The target was the bacterial peptide methionine sulfoxide reductase MsrB: MNLIMRRRELLTSAVAGLITAPLSLAGEQRAMAQQTYPFTKTDAEWRQLLTEEQYYVLRQEGTEPPFRNAYYDNKAPGIYVCAGCGQELFSSAAKYDSGTGWPSFWEPIAPHVIGTKTDWKLFVPRTEVHCSNCGGHLGHVFRDGPPPTGLRYCINSAALKFIPATA

The starting minibinder was: DEEEREAERRIKYLEKLLKKLEKIEKMVEADPESKGLGDDKIVKEVIRRAREALKYMRKTRPAKESPAEKPLVKIIEELIGIFFQ

Co-folded model of the target and the binder:
Amino acid sequence: MNLIMRRRELLTSAVAGLITAPLSLAGEQRAMAQQTYPFTKTDAEWRQLLTEEQYYVLRQEGTEPPFRNAYYDNKAPGIYVCAGCGQELFSSAAKYDSGTGWPSFWEPIAPHVIGTKTDWKLFVPRTEVHCSNCGGHLGHVFRDGPPPTGLRYCINSAALKFIPATA
Amino acid sequence: DEEEREAERRIKYLEKLLKKLEKIEKMVEADPESKGLGDDKIVKEVIRRAREALKYMRKTRPAKESPAEKPLVKIIEELIGIFFQ
């Protein structure tokens, strides 16, 4: 019941936005308030360090637009690091085209670089993924991915910085 | 011509969004409770408006985003994020 009611509420808000200003689907996500991560900064320091788009994703758990982001179609070899702290997160070797409009990986570069939590903001529970070093929000992980893991780490480009492989 | 390339980029982007939105429609139609509440009709209306916008953009190929285009694109992006991010 609650799950369906919340989906209905969100769909209704989307249509209302076509007539008037959107009601609240662009809600702000509270940044990670607990300073339990090895790499920490104050909110003010993050705002000075990060672009507006990076801050929106990494610190406010925002989602960038699909298909209009830096890395969804990047096929170059290299390493993706956290845009907030520089920790290596994903390798191009695990990158694939999921068709979703966001960069997608079937595994992180190592298991310990990613933290997870259950995300209940939508009417469907999701598994949020974040950088284990700074707590920056990255995206979500799903079980509809390809072999060998069956996982799809759906990551916002604004949370990443691409380091191309040297020639 | 840069104006022509700009119009083409926006047309192609909305085409990509529309394909994802059509997939959302099928997901909603497959859920009996959502269908009983009329959620498929709401998604169909967003699709209809997206198709109208595409028809206009293909015909006129405007270099600048219209005032109606931005809110429509924003709503479609939010729906796609709900179902796929």
């Amino acid at each position: 019941m609650n799950l369906i009611m919340r989906r209905r509420e969100l769909l209704t808000s989307a249509v209302a936005g076509l007539i008037t200003a959107p009601l609240s689907l662009a809600g702000e996500q509270r940044a990670m308030a607990q300073q339990t991560y090895p790499f920490t900064k104050t909110d003010a320091e993050w705002r000075q360090l990060l672009t507006e788009e990076q801050y929106y994703v990494l610190r406010q758990e925002g989602t960038e637009p699909p298909f209009r982001n830096a890395y969804y179609d990047n096929k170059a070899p290299g390493i993706y690091v956290c845009a907030g702290c520089g920790q290596e997160l994903f390798s191009s070797a695990a990158k694939y085209d999921s068709g979703t409009g966001w960069p997608s990986f079937w595994e992180p570069i190592a298991p310990h670089v990613i933290g997870t939590k259950t995300d209940w903001k939508l009417f469907v529970p999701r598994t949020e993924v974040h950088c284990s070093n700074c707590g920056g929000h990255l995206g979500h992980v799903f079980r509809d991915g390809p072999p060998p893991t069956g996982l799809r780490y759906c990551i916002n480009s604004a949370a990443l910085k691409f380091i191309p492989a040297t020639a | 011509d840069e104006e022509e390339r700009e119009a083409e980029r926006r047309i192609k982007y909305l085409e990509k969004l529309l394909k994802k939105l059509e997939k959302i429609e099928k997901m909603v139609e497959a859920d009996p409770e959502s269908k009983g509440l009329g959620d498929d009709k709401i998604v169909k209306e967003v699709i209809r408006r997206a198709r109208e916008a595409l028809k206009y953009m293909r015909k006129t190929r405007p270099a600048k985003e219209s005032p109606a285009e931005k809110p429509l694109v924003k709503i479609i992006e939010e729906l796609i994020g709900i179902f796929f991010q």

All structures and binding effects here were computed rather than measured, and they could be mistaken.

The first candidate was Y13D/I42Y, and once these edits were introduced, predicted binding stayed about the same. In the binder's first helix, Y13 had hydrogen-bonded to the backbone of target P66 and rested against F67 and R68 in that loop, whereas aspartate made no lasting contact. In the third helix, position 42 traded target L11 and V15 for I4 and R7 as the binder shifted. Gains may have offset losses, and the starting design remained the parent sequence.

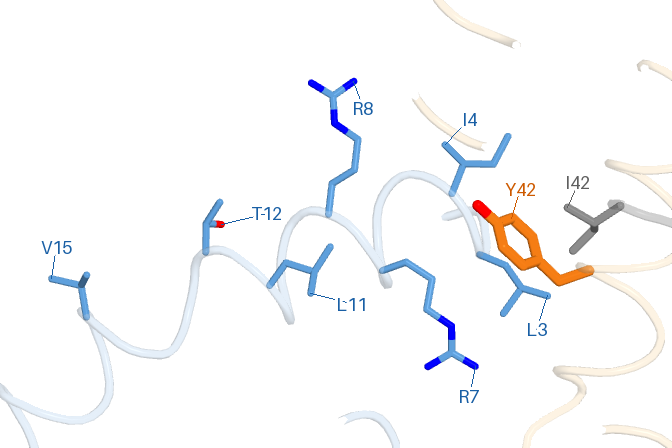
Binder edit I42Y, with the old side chain gray, the new one orange, and target residues including I4, R7, L11 and V15 blue. In every panel, a dashed line is a polar contact in that particular model; the text goes by what most predictions agree on, which may be fewer bonds.

All told, the Y13Q/R49V/F84Y candidate was predicted to bind more weakly. Besides Y13, it replaced binder R49, which had leaned on target L18, and binder F84, whose backbone had hydrogen-bonded to target R152. It could not be placed reliably on the target, so contacts did not explain the decline.

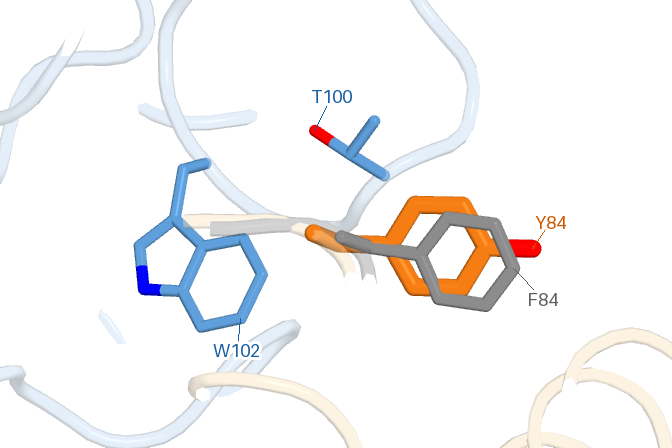
Binder edit F84Y beside target T100 and W102.

The binder bearing V46A/L72I was expected to engage the target about as tightly as the parent sequence. Binder V46 had only grazed target V15, while L72, in the binder's fourth helix, had lain against target L18. Both replacements were still nonpolar, but their placement was uncertain, and neither was kept.

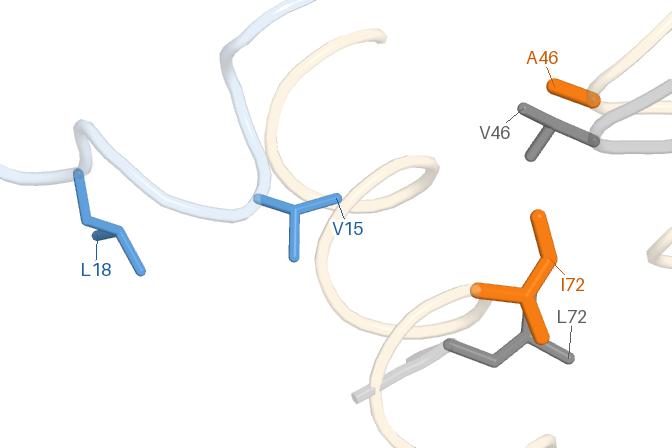
Binder edits V46A/L72I with target V15 and L18.

When the binder took on E33I/S34L, its predicted engagement was greatly enhanced. Both edits made the second helix more hydrophobic. Position 33 gave up its contact with target I4, while position 34, previously without a stable partner, now brushed target L122, F123 and V124. The binder also moved, so that its G81 backbone hydrogen-bonded to target R126 and its Q85 settled against target C154. This repositioning may have mattered more than the light leucine contact. The candidate became the parent sequence.

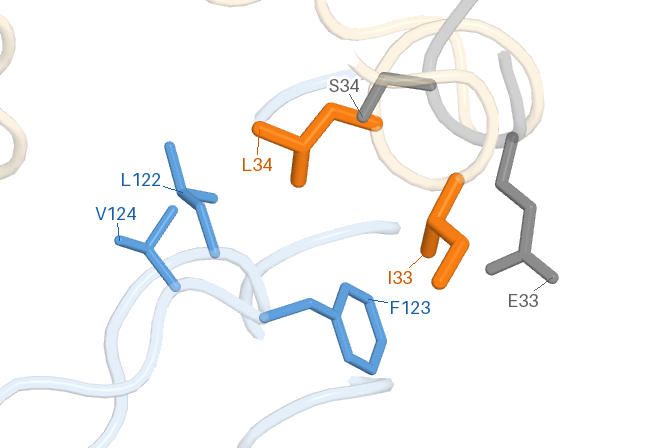
Binder edits E33I/S34L near target L122, F123 and V124, with the old binder laid onto the new pose.

It seemed from the predictions that I42V/E77H bound more strongly than the parent sequence. The smaller valine kept target L11 but let go of R7, and histidine, in the fourth helix, lay against target P65 and P66 just as glutamate had. A largely neutral ring might suit two prolines better than a carboxylate, although the edits were not tested separately. Both were carried forward.

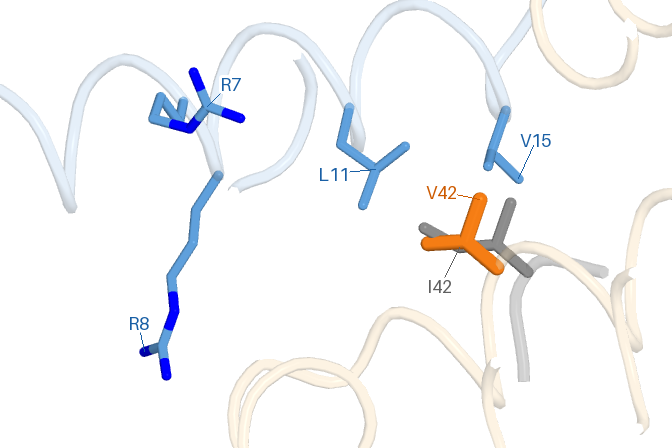
Binder edit I42V among target R7, R8, L11 and V15.

The binder was next changed by I82Q/Q85Y, and what followed was a large predicted impairment. Binder I82 had nestled against target K121 and L122. The terminal Q85 had fitted among target T63, W102 and C154, with hydrogen bonds to H140 and N156. No dependable arrangement emerged, but a bulky ring might not fit that site, and a polar residue at 82 might pack less well.

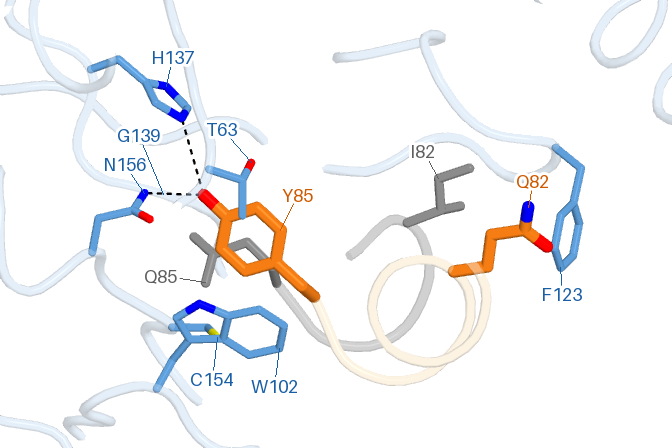
Binder edits I82Q/Q85Y with target T63, W102, F123, C154 and N156.

Once L34M/Q85E was introduced, the modelled interaction weakened sharply. Binder L34 had by now been resting on target V124, a contact that methionine did not hold. Glutamate at 85 still hydrogen-bonded to target H140 and N156 and added a salt bridge to R126, but it left C154, and the bond from binder G81 to target R126 disappeared. Enclosing a charge may have cost more than the salt bridge repaid, though the lost leucine could also have been responsible.

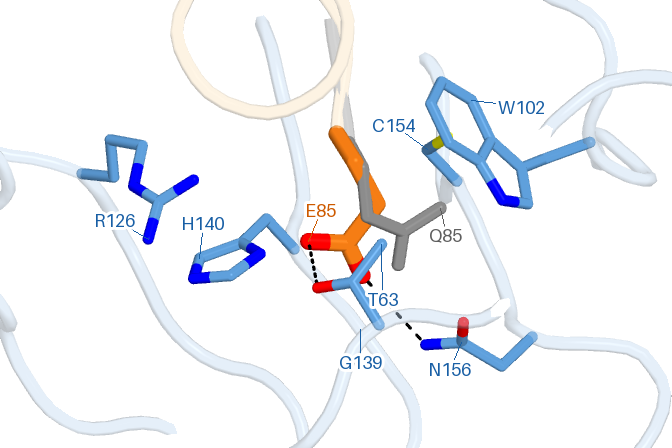
Binder edit Q85E among target T63, W102, R126, H140, C154 and N156.

All told, the L17D/E78R candidate bound far more weakly in the predictions. Binder L17 had only skimmed target P66 and F67, and binder E78 had lacked a consistent partner. Those sparse contacts did not explain the drop, and the new placement was unresolved. Aspartate is a poor helix former, so a disturbed first helix was one possibility.

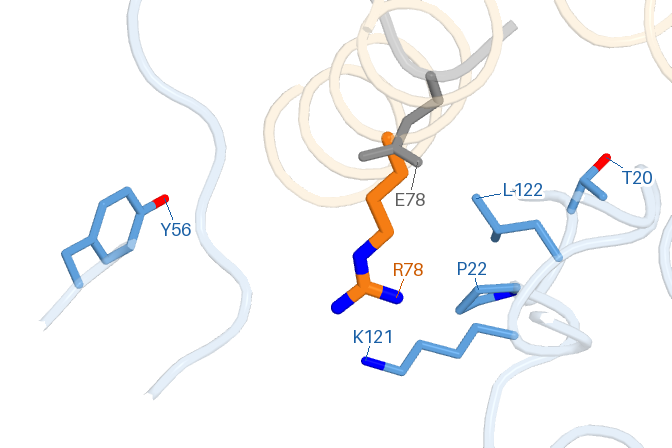
Binder edit E78R with target Y56, K121 and L122.

The binder bearing Y13W/L37W was computed to engage the target much less tightly than the parent sequence. Tryptophan at 13 retained target R68 but lost F67 and the hydrogen bond to P66. In the second helix, position 37 left target F123 for I4 and R8. Binder R10 also came near target R68, bringing two positive charges together. The larger rings apparently rearranged the contacts without improving the fit.

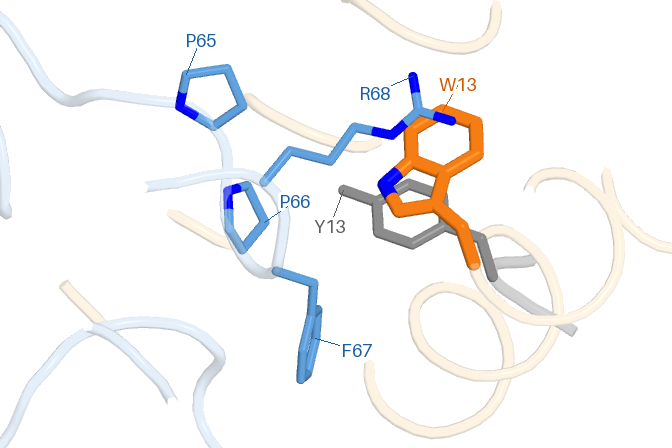
Binder edit Y13W beside target P65, P66, F67 and R68.

If the binder took on Y13F/I80L, its engagement was expected to be severely impaired. These edits looked conservative: one removed the hydroxyl that could donate a hydrogen bond to target P66, and the other moved the branch point of a side chain lying on target W102. Without a trustworthy structure, the loss could not be assigned to either.

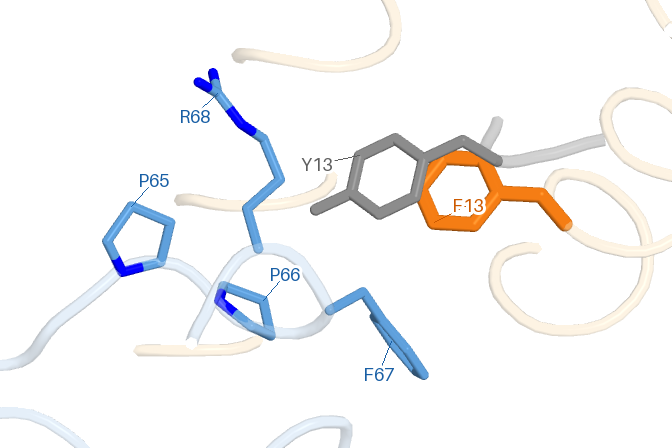
Binder edit Y13F beside target P65, P66, F67 and R68.

It seemed that Y13R/G81A, as modelled, bound far less strongly than the parent sequence. Arginine lost the tyrosine's loop contacts and sat near the similarly charged target R68. Alanine at 81 touched target W102, but the backbone hydrogen bond to target R126 was gone. The binder shifted, parting its L37 from target F123 and its Q85 from target C154. Charge repulsion, crowding by the added methyl group, or both could have contributed.

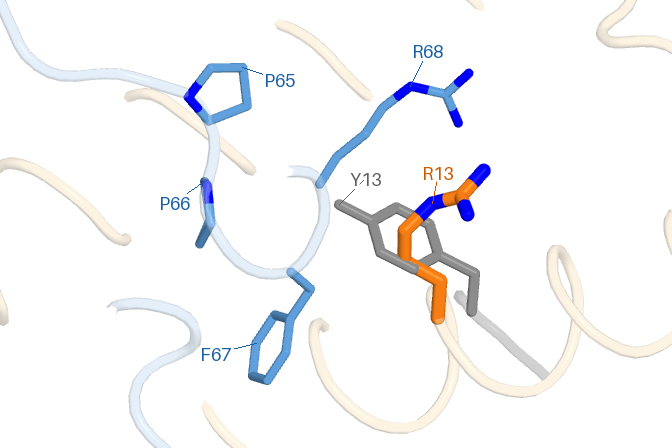
Binder edit Y13R with target P65, P66, F67 and R68.

The binder was then changed by K20R/L34Q/I80K, and a steep fall in predicted binding followed. Binder K20, in the first helix, had lain along target F67 and hydrogen-bonded to the backbone of G99. Binder L34 and I80 had covered target V124 and W102, respectively. The new contacts could not be established, but an amide and a charge were plausibly poor partners for those two hydrophobic residues.

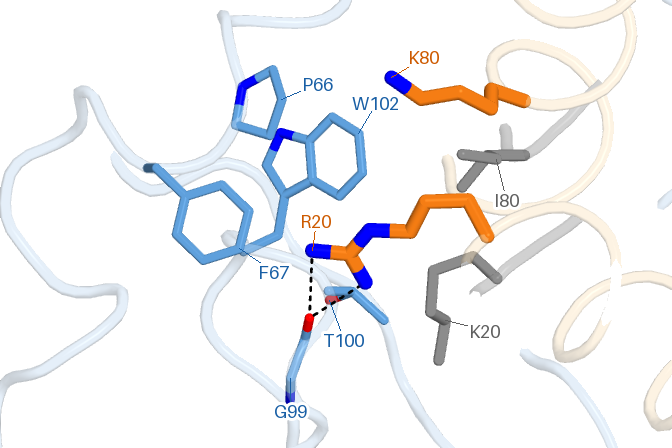
Binder edits K20R/I80K near target F67, G99, T100 and W102.

Once K20L/D39M/I80V was introduced, the predicted interaction strengthened greatly. Leucine at 20 gave up the hydrogen bond to target G99 and lay against both F67 and T100. Methionine at 39, in the third helix, pressed against target L122, which aspartate had scarcely reached, and valine at 80 kept target W102. As the binder resettled, its D31 formed a salt bridge with target R7, and its P32 and I33 met target I4 and R7, respectively. Better hydrophobic matching probably helped, though no single edit could take the credit. All three entered the parent sequence.

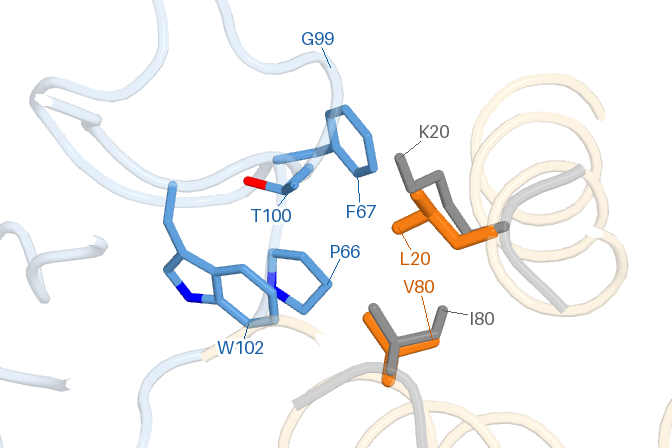
Binder edits K20L/I80V near target F67, G99, T100 and W102.

All told, the L20Q/F83V candidate was expected to bind more weakly. Glutamine restored the hydrogen bond to target G99 but lost T100. In the fourth helix, binder F83 had spanned target L3 and V124, whereas valine merely grazed target F142. Binder P32, I33 and L34 lost contacts as well. The regained hydrogen bond apparently could not make up for the missing packing.

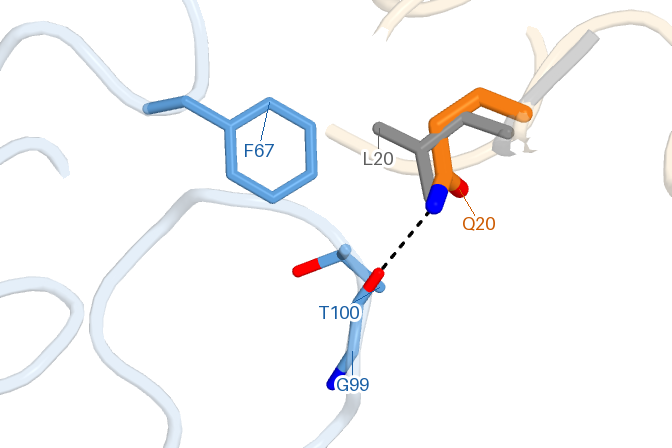
Binder edit L20Q with target F67, G99 and T100.

The binder bearing G81Q/I82F was predicted to hold the target less tightly than the parent sequence. Glutamine reached target T63 and W102 but, like alanine before it, forfeited the backbone bond to R126. Phenylalanine kept target K121 and L122 while losing V124. Although the binder's first helix gained contacts, its residues 31 to 33 lost theirs with target I4 and R7, suggesting that the extra bulk altered its seating.

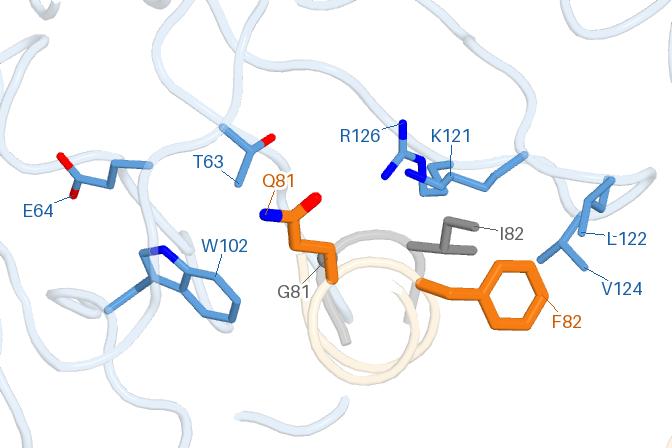
Binder edits G81Q/I82F among target T63, W102, K121, L122, V124 and R126.

When the binder took on Y13H/M27W/F84E, its computed engagement was impaired. Histidine stayed against target F67 and R68 without the hydrogen bond to P66. Binder M27 had been in faint contact with target L3, and tryptophan found no regular partner. Glutamate at 84 kept the existing contacts and added a salt bridge to target R152, but it also approached target D144, whose negative charge may have cancelled the benefit. Binder residues 31 to 33 again lost contacts.

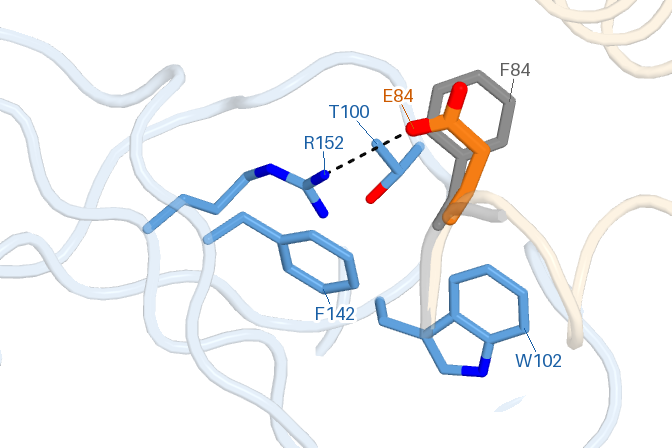
Binder edit F84E with target T100, W102, F142 and R152.

It seemed from the modelling that Y13Q/I33E/F84Y bound less strongly than the parent sequence. Glutamine hydrogen-bonded to target R68 instead of P66, glutamate formed a salt bridge with target R7, and tyrosine preserved the contacts with target T100 and R152. Meanwhile, binder P32, L34 and M39 came away from target I4, V124 and L122. Here too, new polar contacts appeared to be a poor trade for hydrophobic ones.

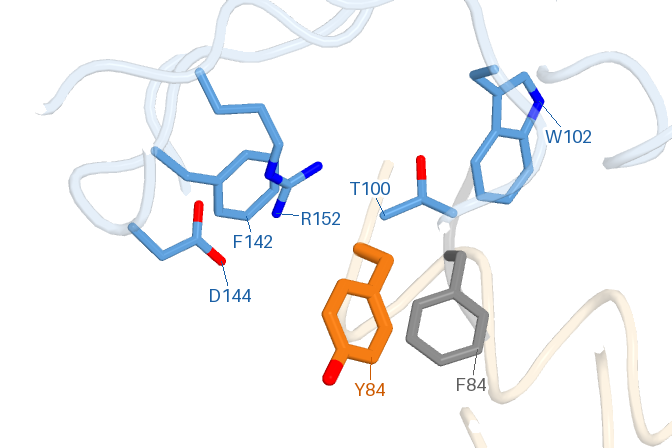
Binder edit F84Y with target T100, W102, F142, D144 and R152.

The binder was changed by Y13R/H77D, with essentially no net effect on predicted binding. This time arginine reproduced the tyrosine's hydrogen bond to target P66 and its packing against F67 and R68, despite the like charge. Aspartate at 77 kept target P66 but lost P65. Binder L17 and V80 gained contacts on that loop, perhaps compensating for losses that included the bond from binder G81 to target R126. The parent sequence stayed as it was.

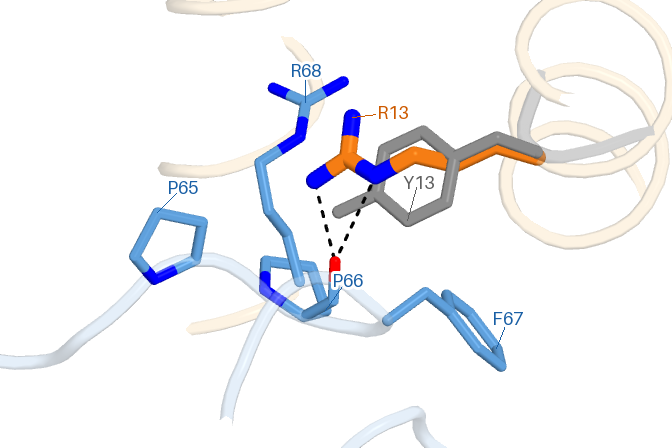
Binder edit Y13R beside target P65, P66, F67 and R68, with the old binder laid onto the new pose.

The best design overall therefore carried K20L/E33I/S34L/D39M/I42V/E77H/I80V. Its interface was modelled with confidence, and it was predicted to bind far better than the start. Its sequence was: DEEEREAERRIKYLEKLLKLLEKIEKMVEADPILKGLGMDKVVKEVIRRAREALKYMRKTRPAKESPAEKPLVKIIHELVGIFFQ

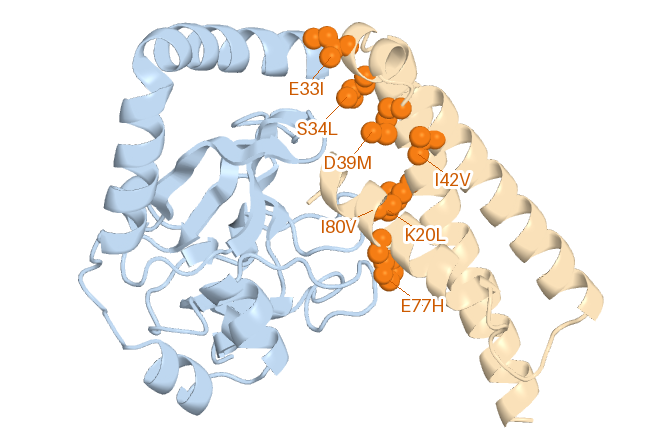
The whole final complex, with the target pale blue, the binder pale orange, and the side chains that differ from the start as orange spheres.

What the predictions favored against MsrB was a closely fitted binder C terminus with hydrophobic support on either side. Neutral glutamine at 85 lay against target W102 and hydrogen-bonded to H140, C154 and N156. Glycine at 81 and phenylalanine at 84 offered their backbones to target R126 and R152. A beta-branched residue at 80, valine in the best design, covered target W102, while isoleucine at 82 and phenylalanine at 83 shared target V124.

On one side, the predictions favored leucines at binder positions 34 and 37 and methionine at 39 against the target's hydrophobic stretch from L122 to V124, with binder residues 31 to 33 meeting target I4 and R7. On the other, they favored leucine at 20 against target F67 and T100, with tyrosine at 13 and histidine at 77 along the target loop from P65 to R68, although these last two could be replaced in some combinations.

Because the edits always came in groups, each preference remained an inference. Candidates generally fared worse when they added a side chain at binder position 81, shrank 83, put bulk or charge at 85, or made 34, 80 or 82 polar. Above all, the predictions favored keeping hydrophobic packing over trading it for an extra hydrogen bond or salt bridge.